The binder covered a surface made of a short helix and a neighbouring stretch of sheet on an alpha/beta hydrolase from an unclassified Leisingera, possibly one domain of a larger protein. The helix offered mostly greasy side chains, while the sheet and its loops mixed these with charged ones. All structures and outcomes here were computed, so they are forecasts of binding and not measurements.

The target's sequence: MSKINTQQSISDWRILSELQGIPRASQFVMMGGEVRLVRGEQTAAPECRWLVQLHGFSARGATLRDALDSWIVIAGLSPFGMP

The starting design, a 94-residue minibinder: NKAIGKLITKNVEELEAARGASPEEKIKLLDKKLRRIIKYLKKRLSVSEEDYEEIRREAIEEIKEEAKKKGKIEVDEMIASLLKLLNKIFKKAQ

Modelled complex:
């Protein structure tokens, strides 16, 4: 399972890297990714409102685009990594 | 799937255009968009009618609760609700 999950993670990362904007967000979610908007009363600075999670990597951003961009970078730096 | 992505993009753009709407108008708009997405997905995924309706109802009730607490609805919250619904539907389809 972990070998299959690693192969799936690399494939998904590659597909997501070729998308942007809402199409990227839609594909991220269809791959099992979770997307949340952090509540204002319990949030850190506004630049952390969005939280995205997929394949053991998490990222935050002020916009959905920023959060997904950060996810791409984080997942790409760890080709077989864990969080 | 490019077709699902285009559908979601169009619906999100329409949500963004409603930034000035009242909370009640925003809820009606969101529900309309969720129903449109479900109508499309019913033709393509093996998810029961009961599950689609439960997921849609939960999404609408959640945003209604937030509106009661805050007296307003942000467009970002509507987008997040739509994406959460999509995630739930695809998890059920697996």

The binder's first helix lay against the target's Ile22, Ser26 and Met30. Its fourth helix reached from the target's Leu37 and Trp50 across to Val29 and Met30, and acidic binder residues paired with the target's Arg39 and Arg49. Each step mutated the running best, which at first was this design.

We began with A80K, in the binder's fourth helix, where alanine rested against the target's Trp50. The result was a large predicted loss, and no reliable binding pose emerged. A long, positive lysine was probably unwelcome so near the target's arginines.

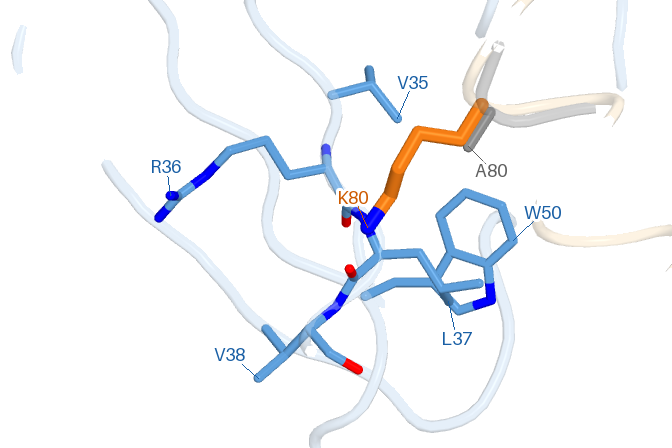
A80K laid onto the earlier pose near the target's Leu37 and Trp50, with the old side chain gray, the new one orange and target residues blue, as in all the close-ups. Dashes in these pictures mark polar contacts in a single prediction; the discussion ignores those that don't recur across predictions.

Next came T9V, in the first helix, where threonine touched the target's Ile22. It was predicted to be tolerated, and the running best stayed. Valine, of similar size and shape, kept that contact and added the target's Pro23, suggesting that the hydroxyl was dispensable.

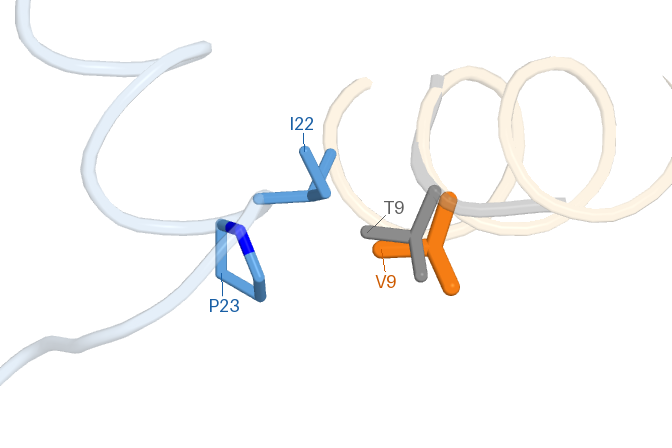
T9V beside the target's Ile22 and Pro23.

T9F put an aromatic ring in place of the same threonine against Ile22. This variant came out far behind in the prediction and had no dependable pose. A spot that accepted threonine or valine apparently lacked room for phenylalanine.

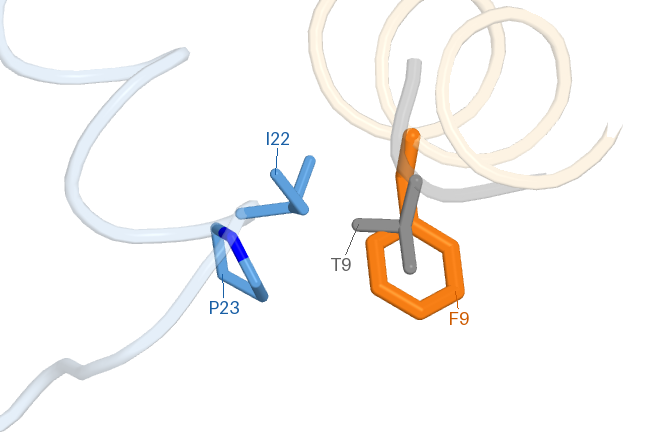
T9F with the target's Ile22 and Pro23.

The following step combined E61A and E77D. The binder's Glu61, in the third helix, had no lasting contact, while Glu77, in the fourth, leaned on the target's Leu37. Predicted affinity was lower. Ala61 made no steady contact either, and the shorter Asp77 only grazed Leu37 and Arg39. The first helix gained contacts, but the binder's Leu86 lost Met30. Reduced reach at 77 was a plausible cause, though neither mutation was tested alone.

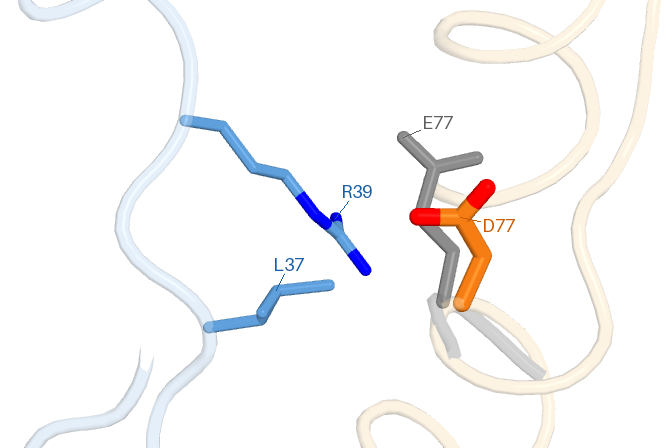
E77D near the target's Leu37 and Arg39.

E74H and L83V also came together. The binder's Glu74, in a loop, formed a salt bridge with the target's Arg49, and Leu83, in the fourth helix, sat against Val29. The pair was predicted to be very damaging, leaving no convincing pose. Losing the negative charge, shrinking the hydrophobic side chain, or both could have been responsible.

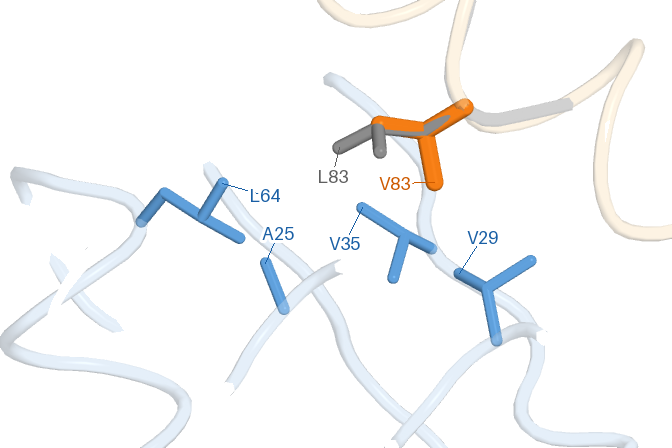
L83V laid onto the earlier pose among the target's Ala25, Val29, Val35 and Leu64.

Then came I79V with N87D, both in the fourth helix. Ile79 only brushed the target's Trp50, whereas Asn87 touched Val29 and hydrogen-bonded to the backbone of Gly33. This design was predicted to bind worse. Val79 had no steady contact. Asp87 stayed against Val29 but lost the hydrogen bond and brought its charge close to the target's Glu34, making it the likelier culprit.

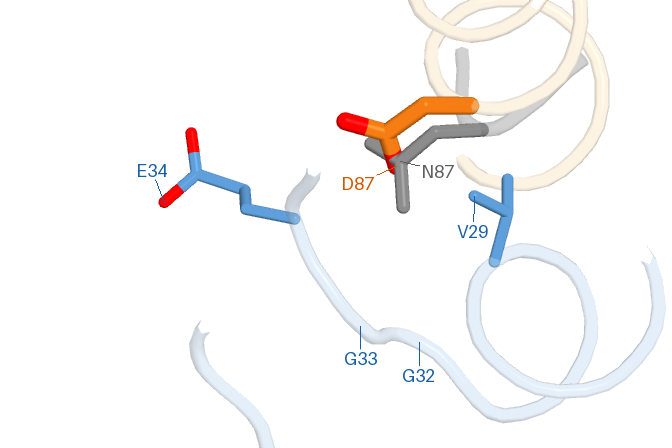
N87D near the target's Val29, Gly33 and Glu34.

F90Y added a hydroxyl to the ring that lay on the target's Met30, near the end of the fourth helix. It came out ahead in the prediction and became the running best. Tyrosine kept the Met30 contact, and the binder's Ile8 picked up Ile22. The hydroxyl had no evident partner, so the contacts did not fully explain the gain.

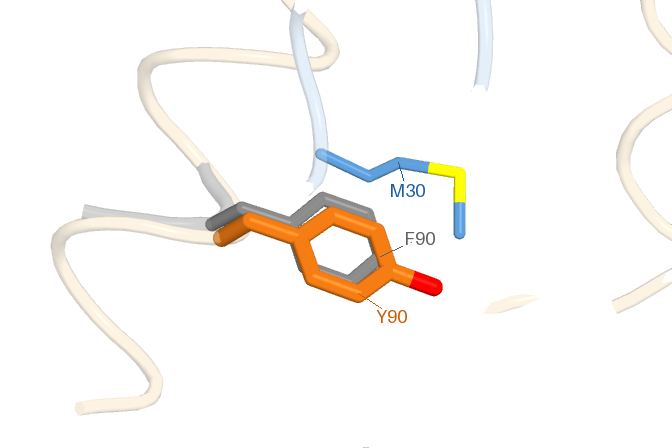
F90Y against the target's Met30.

With Tyr90 carried forward, L83K replaced the leucine that now touched the target's Ala25 and Val29. Predicted affinity was far lower, and the binder found no trustworthy pose. Burying a charge among those nonpolar side chains would presumably have been costly.

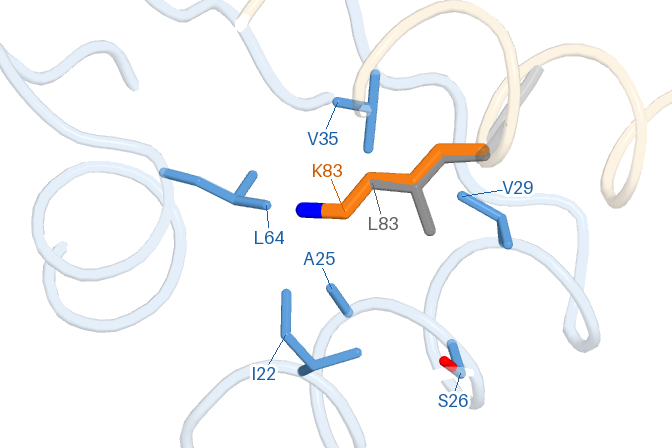
L83K laid onto the earlier pose near the target's Ala25, Val29 and Val35.

R36E reversed a charge in the binder's second helix, at a residue with no steady target contact. Predicted binding was essentially unchanged, and the mutation was not kept. The glutamate made no steady contact either, as expected for a position away from the interface.

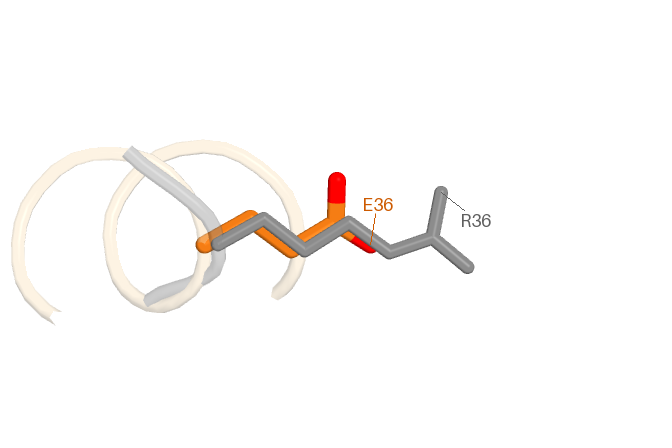
R36E, with no target residue close enough to be drawn.

Y90Q exchanged the ring on the target's Met30 for a flexible amide. The predicted loss was large. Glutamine still reached Met30, but the binder's Leu83 lost Ala25, Leu86 lost Ser26, and Asn87 lost a hydrogen bond to the Val29 backbone. A broad ring, whether phenylalanine or tyrosine, seemed to help seat the whole helix.

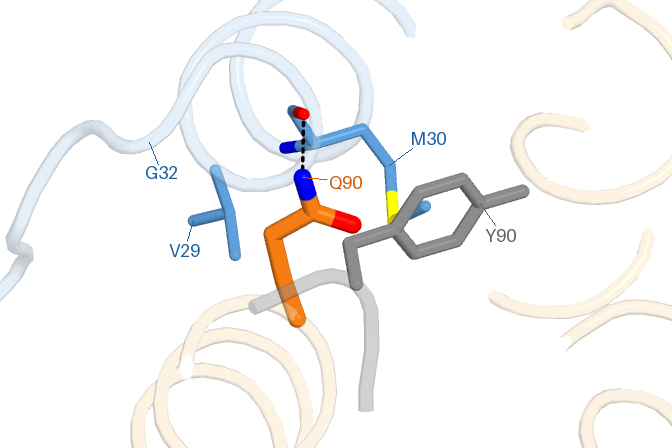
Y90Q near the target's Val29, Met30 and Gly32.

E74D shortened the loop residue paired with the target's Arg49. It came out level in the prediction, so the glutamate stayed. Aspartate preserved the salt bridge, suggesting that the loop could accommodate either length of acid.

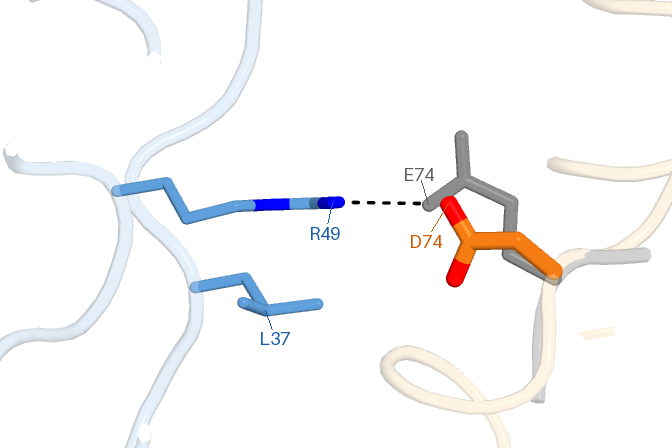
E74D with the target's Leu37 and Arg49.

The next step joined V12L and D76M. Val12, in the first helix, touched the target's Ile22, and Asp76, in the fourth, touched Trp50 and paired with Arg49. The variant was predicted to bind far worse, with no credible pose. Either new side chain might have crowded its site, and methionine also removed a charge, but this step could not separate those effects.

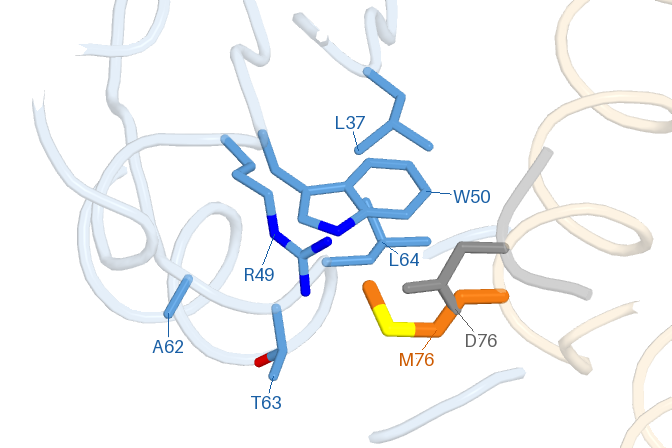
D76M near the target's Leu37, Arg49 and Trp50.

L86Q altered a fourth-helix leucine that spanned the target's Ser26, Val29 and Met30. It was predicted to be damaging. Glutamine kept the first two contacts and even hydrogen-bonded to Ser26, but let go of Met30. The new bond apparently did not repay the lost hydrophobic packing.

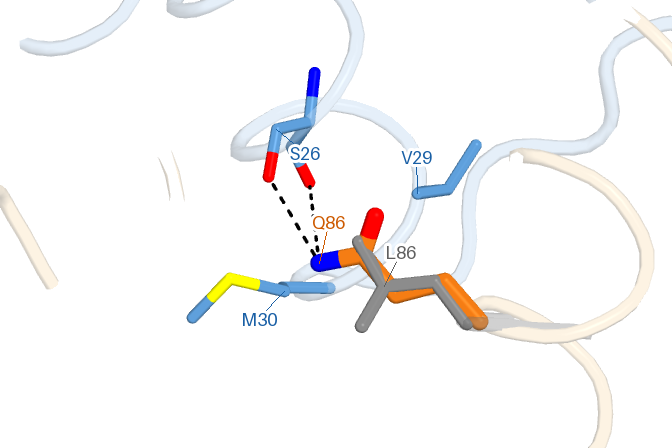
L86Q beside the target's Ser26, Val29 and Met30.

I8M and A80E were then made together. The binder's Ile8 touched the target's Ile22 and Ser26, and Ala80 rested on Trp50. The outcome was a predicted gain, and this became the running best. Met8 retained only Ser26. Glu80 lay along the target's Arg36, Leu37 and Trp50, hydrogen-bonded to the Leu37 backbone and formed a salt bridge with Arg39, while the binder's Leu83 gained Val35. Those contacts, and the earlier result with lysine, pointed to a benefit from negative charge at 80, though the credit belonged to the pair.

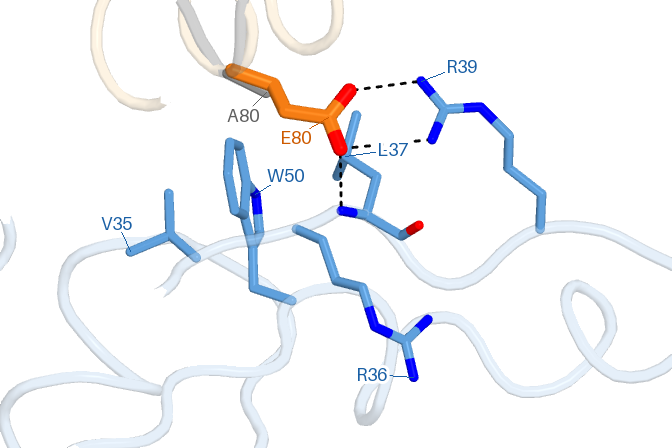
A80E among the target's Arg36, Leu37, Arg39 and Trp50.

On that background, D76G removed a side chain that touched the target's Leu37 and Trp50 and paired with Arg49. It was predicted to be tolerated, without displacing the running best. Glycine hardly reached Leu37 or Trp50, and the binder's Glu77 traded packing on Leu37 for packing on Arg39. The salt bridge at 76 seemed expendable, perhaps because Glu74 also engaged Arg49.

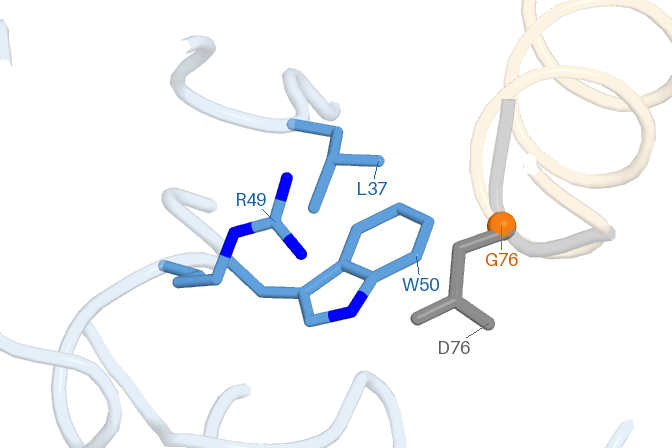
D76G near the target's Leu37, Arg49 and Trp50.

L83W enlarged the residue seated on the target's Ala25, Val29 and Val35. It came out behind in the prediction. Tryptophan kept those partners and added Ile22, Ser26 and Leu64, but the binder's Ile4 lost Met30, Met8 lost Ser26, and Glu77 lost a salt bridge to Arg39. The bulky ring may have propped its neighbours away from the surface.

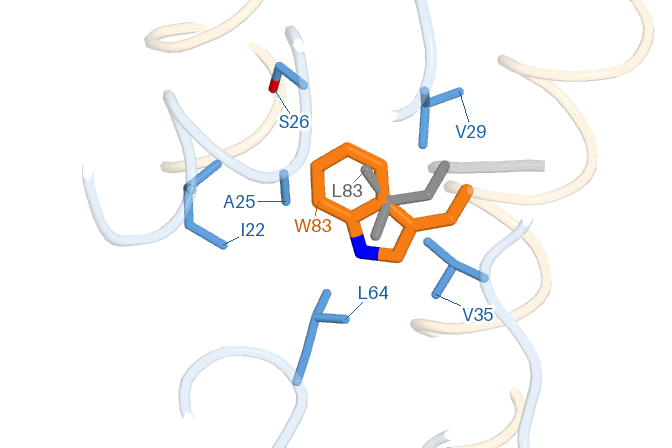
L83W among the target's Ile22, Ala25, Ser26, Val29, Val35 and Leu64.

E80N was paired with N87T. The binder's Glu80 held the target's Arg36, Leu37, Arg39 and Trp50, while Asn87 hydrogen-bonded to the backbones of Val29 and Gly33. Predicted affinity fell sharply. Asn80 kept Trp50 and the Leu37 hydrogen bond but lost both arginines, and Thr87 scarcely met the target. The binder's Glu62 found Arg39, yet Asp76, Leu83 and Leu86 each shed a contact. Weakening two polar anchors probably loosened the helix, though their shares were unknown.

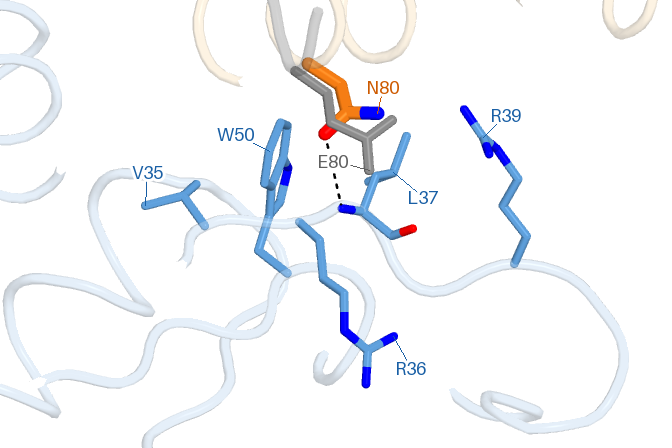
E80N near the target's Arg36, Leu37, Arg39 and Trp50.

D76E lengthened the acid that touched the target's Leu37 and Trp50 and paired with Arg49. The prediction hardly moved, and aspartate stayed. Glutamate kept the packing but not the salt bridge, while the binder's Leu83 lost Val35 and Asn87 no longer packed against Val29. As with glycine, that bridge appeared unnecessary.

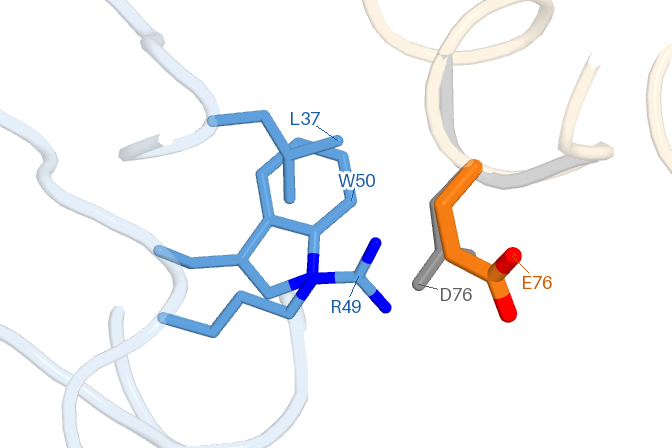
D76E with the target's Leu37, Arg49 and Trp50.

I4W changed a first-helix isoleucine resting on the target's Met30. The design was predicted to bind much worse. The pose shifted and tryptophan made no steady contact, while the binder's Thr9 lost Ile22, Glu66 lost Arg39, and Glu77 lost Leu37. The ring was probably too large for the original arrangement.

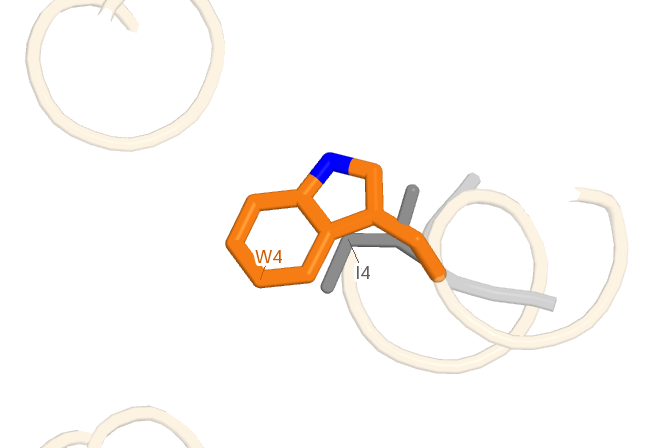
I4W, with the old binder laid onto the new pose and no target residue close enough to be drawn.

The overall best carried I8M, A80E and F90Y. It was predicted to bind far better than the starting design, with a confidently modelled interface.

Its sequence: NKAIGKLMTKNVEELEAARGASPEEKIKLLDKKLRRIIKYLKKRLSVSEEDYEEIRREAIEEIKEEAKKKGKIEVDEMIESLLKLLNKIYKKAQ

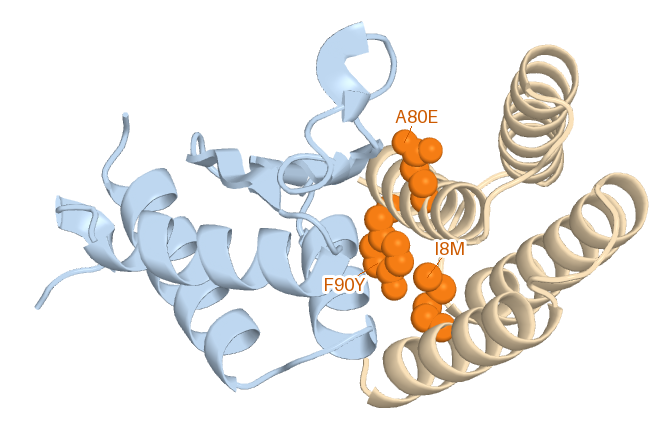
The final complex, with the target pale blue, the binder pale orange and the side chains that differ from the start as orange spheres.

So what did this target want? Along its helix, the predictions favored well-fitted hydrophobic side chains on the binder: leucine at 83 and 86 over Val29, and an aromatic ring at 90, preferably tyrosine, on Met30. They favored isoleucine over tryptophan at 4, and small threonine or valine at 9, beside Ile22. Asparagine at 87 supplied hydrogen bonds to the target's backbone, and both designs that replaced it fell behind, although each carried another mutation.

Toward the sheet, the predictions favored acids: glutamate at 80, introduced alongside Met8, reaching the Leu37 backbone and Arg39 with support from Glu66 and Glu77, and either acid at 74 facing Arg49. Position 76 accepted glycine or glutamate. The things to avoid were lysine at 80 or 83, glutamine at 86 or 90, bulky rings at 4, 9 or 83, and probably an acid at 87 next to the target's Glu34.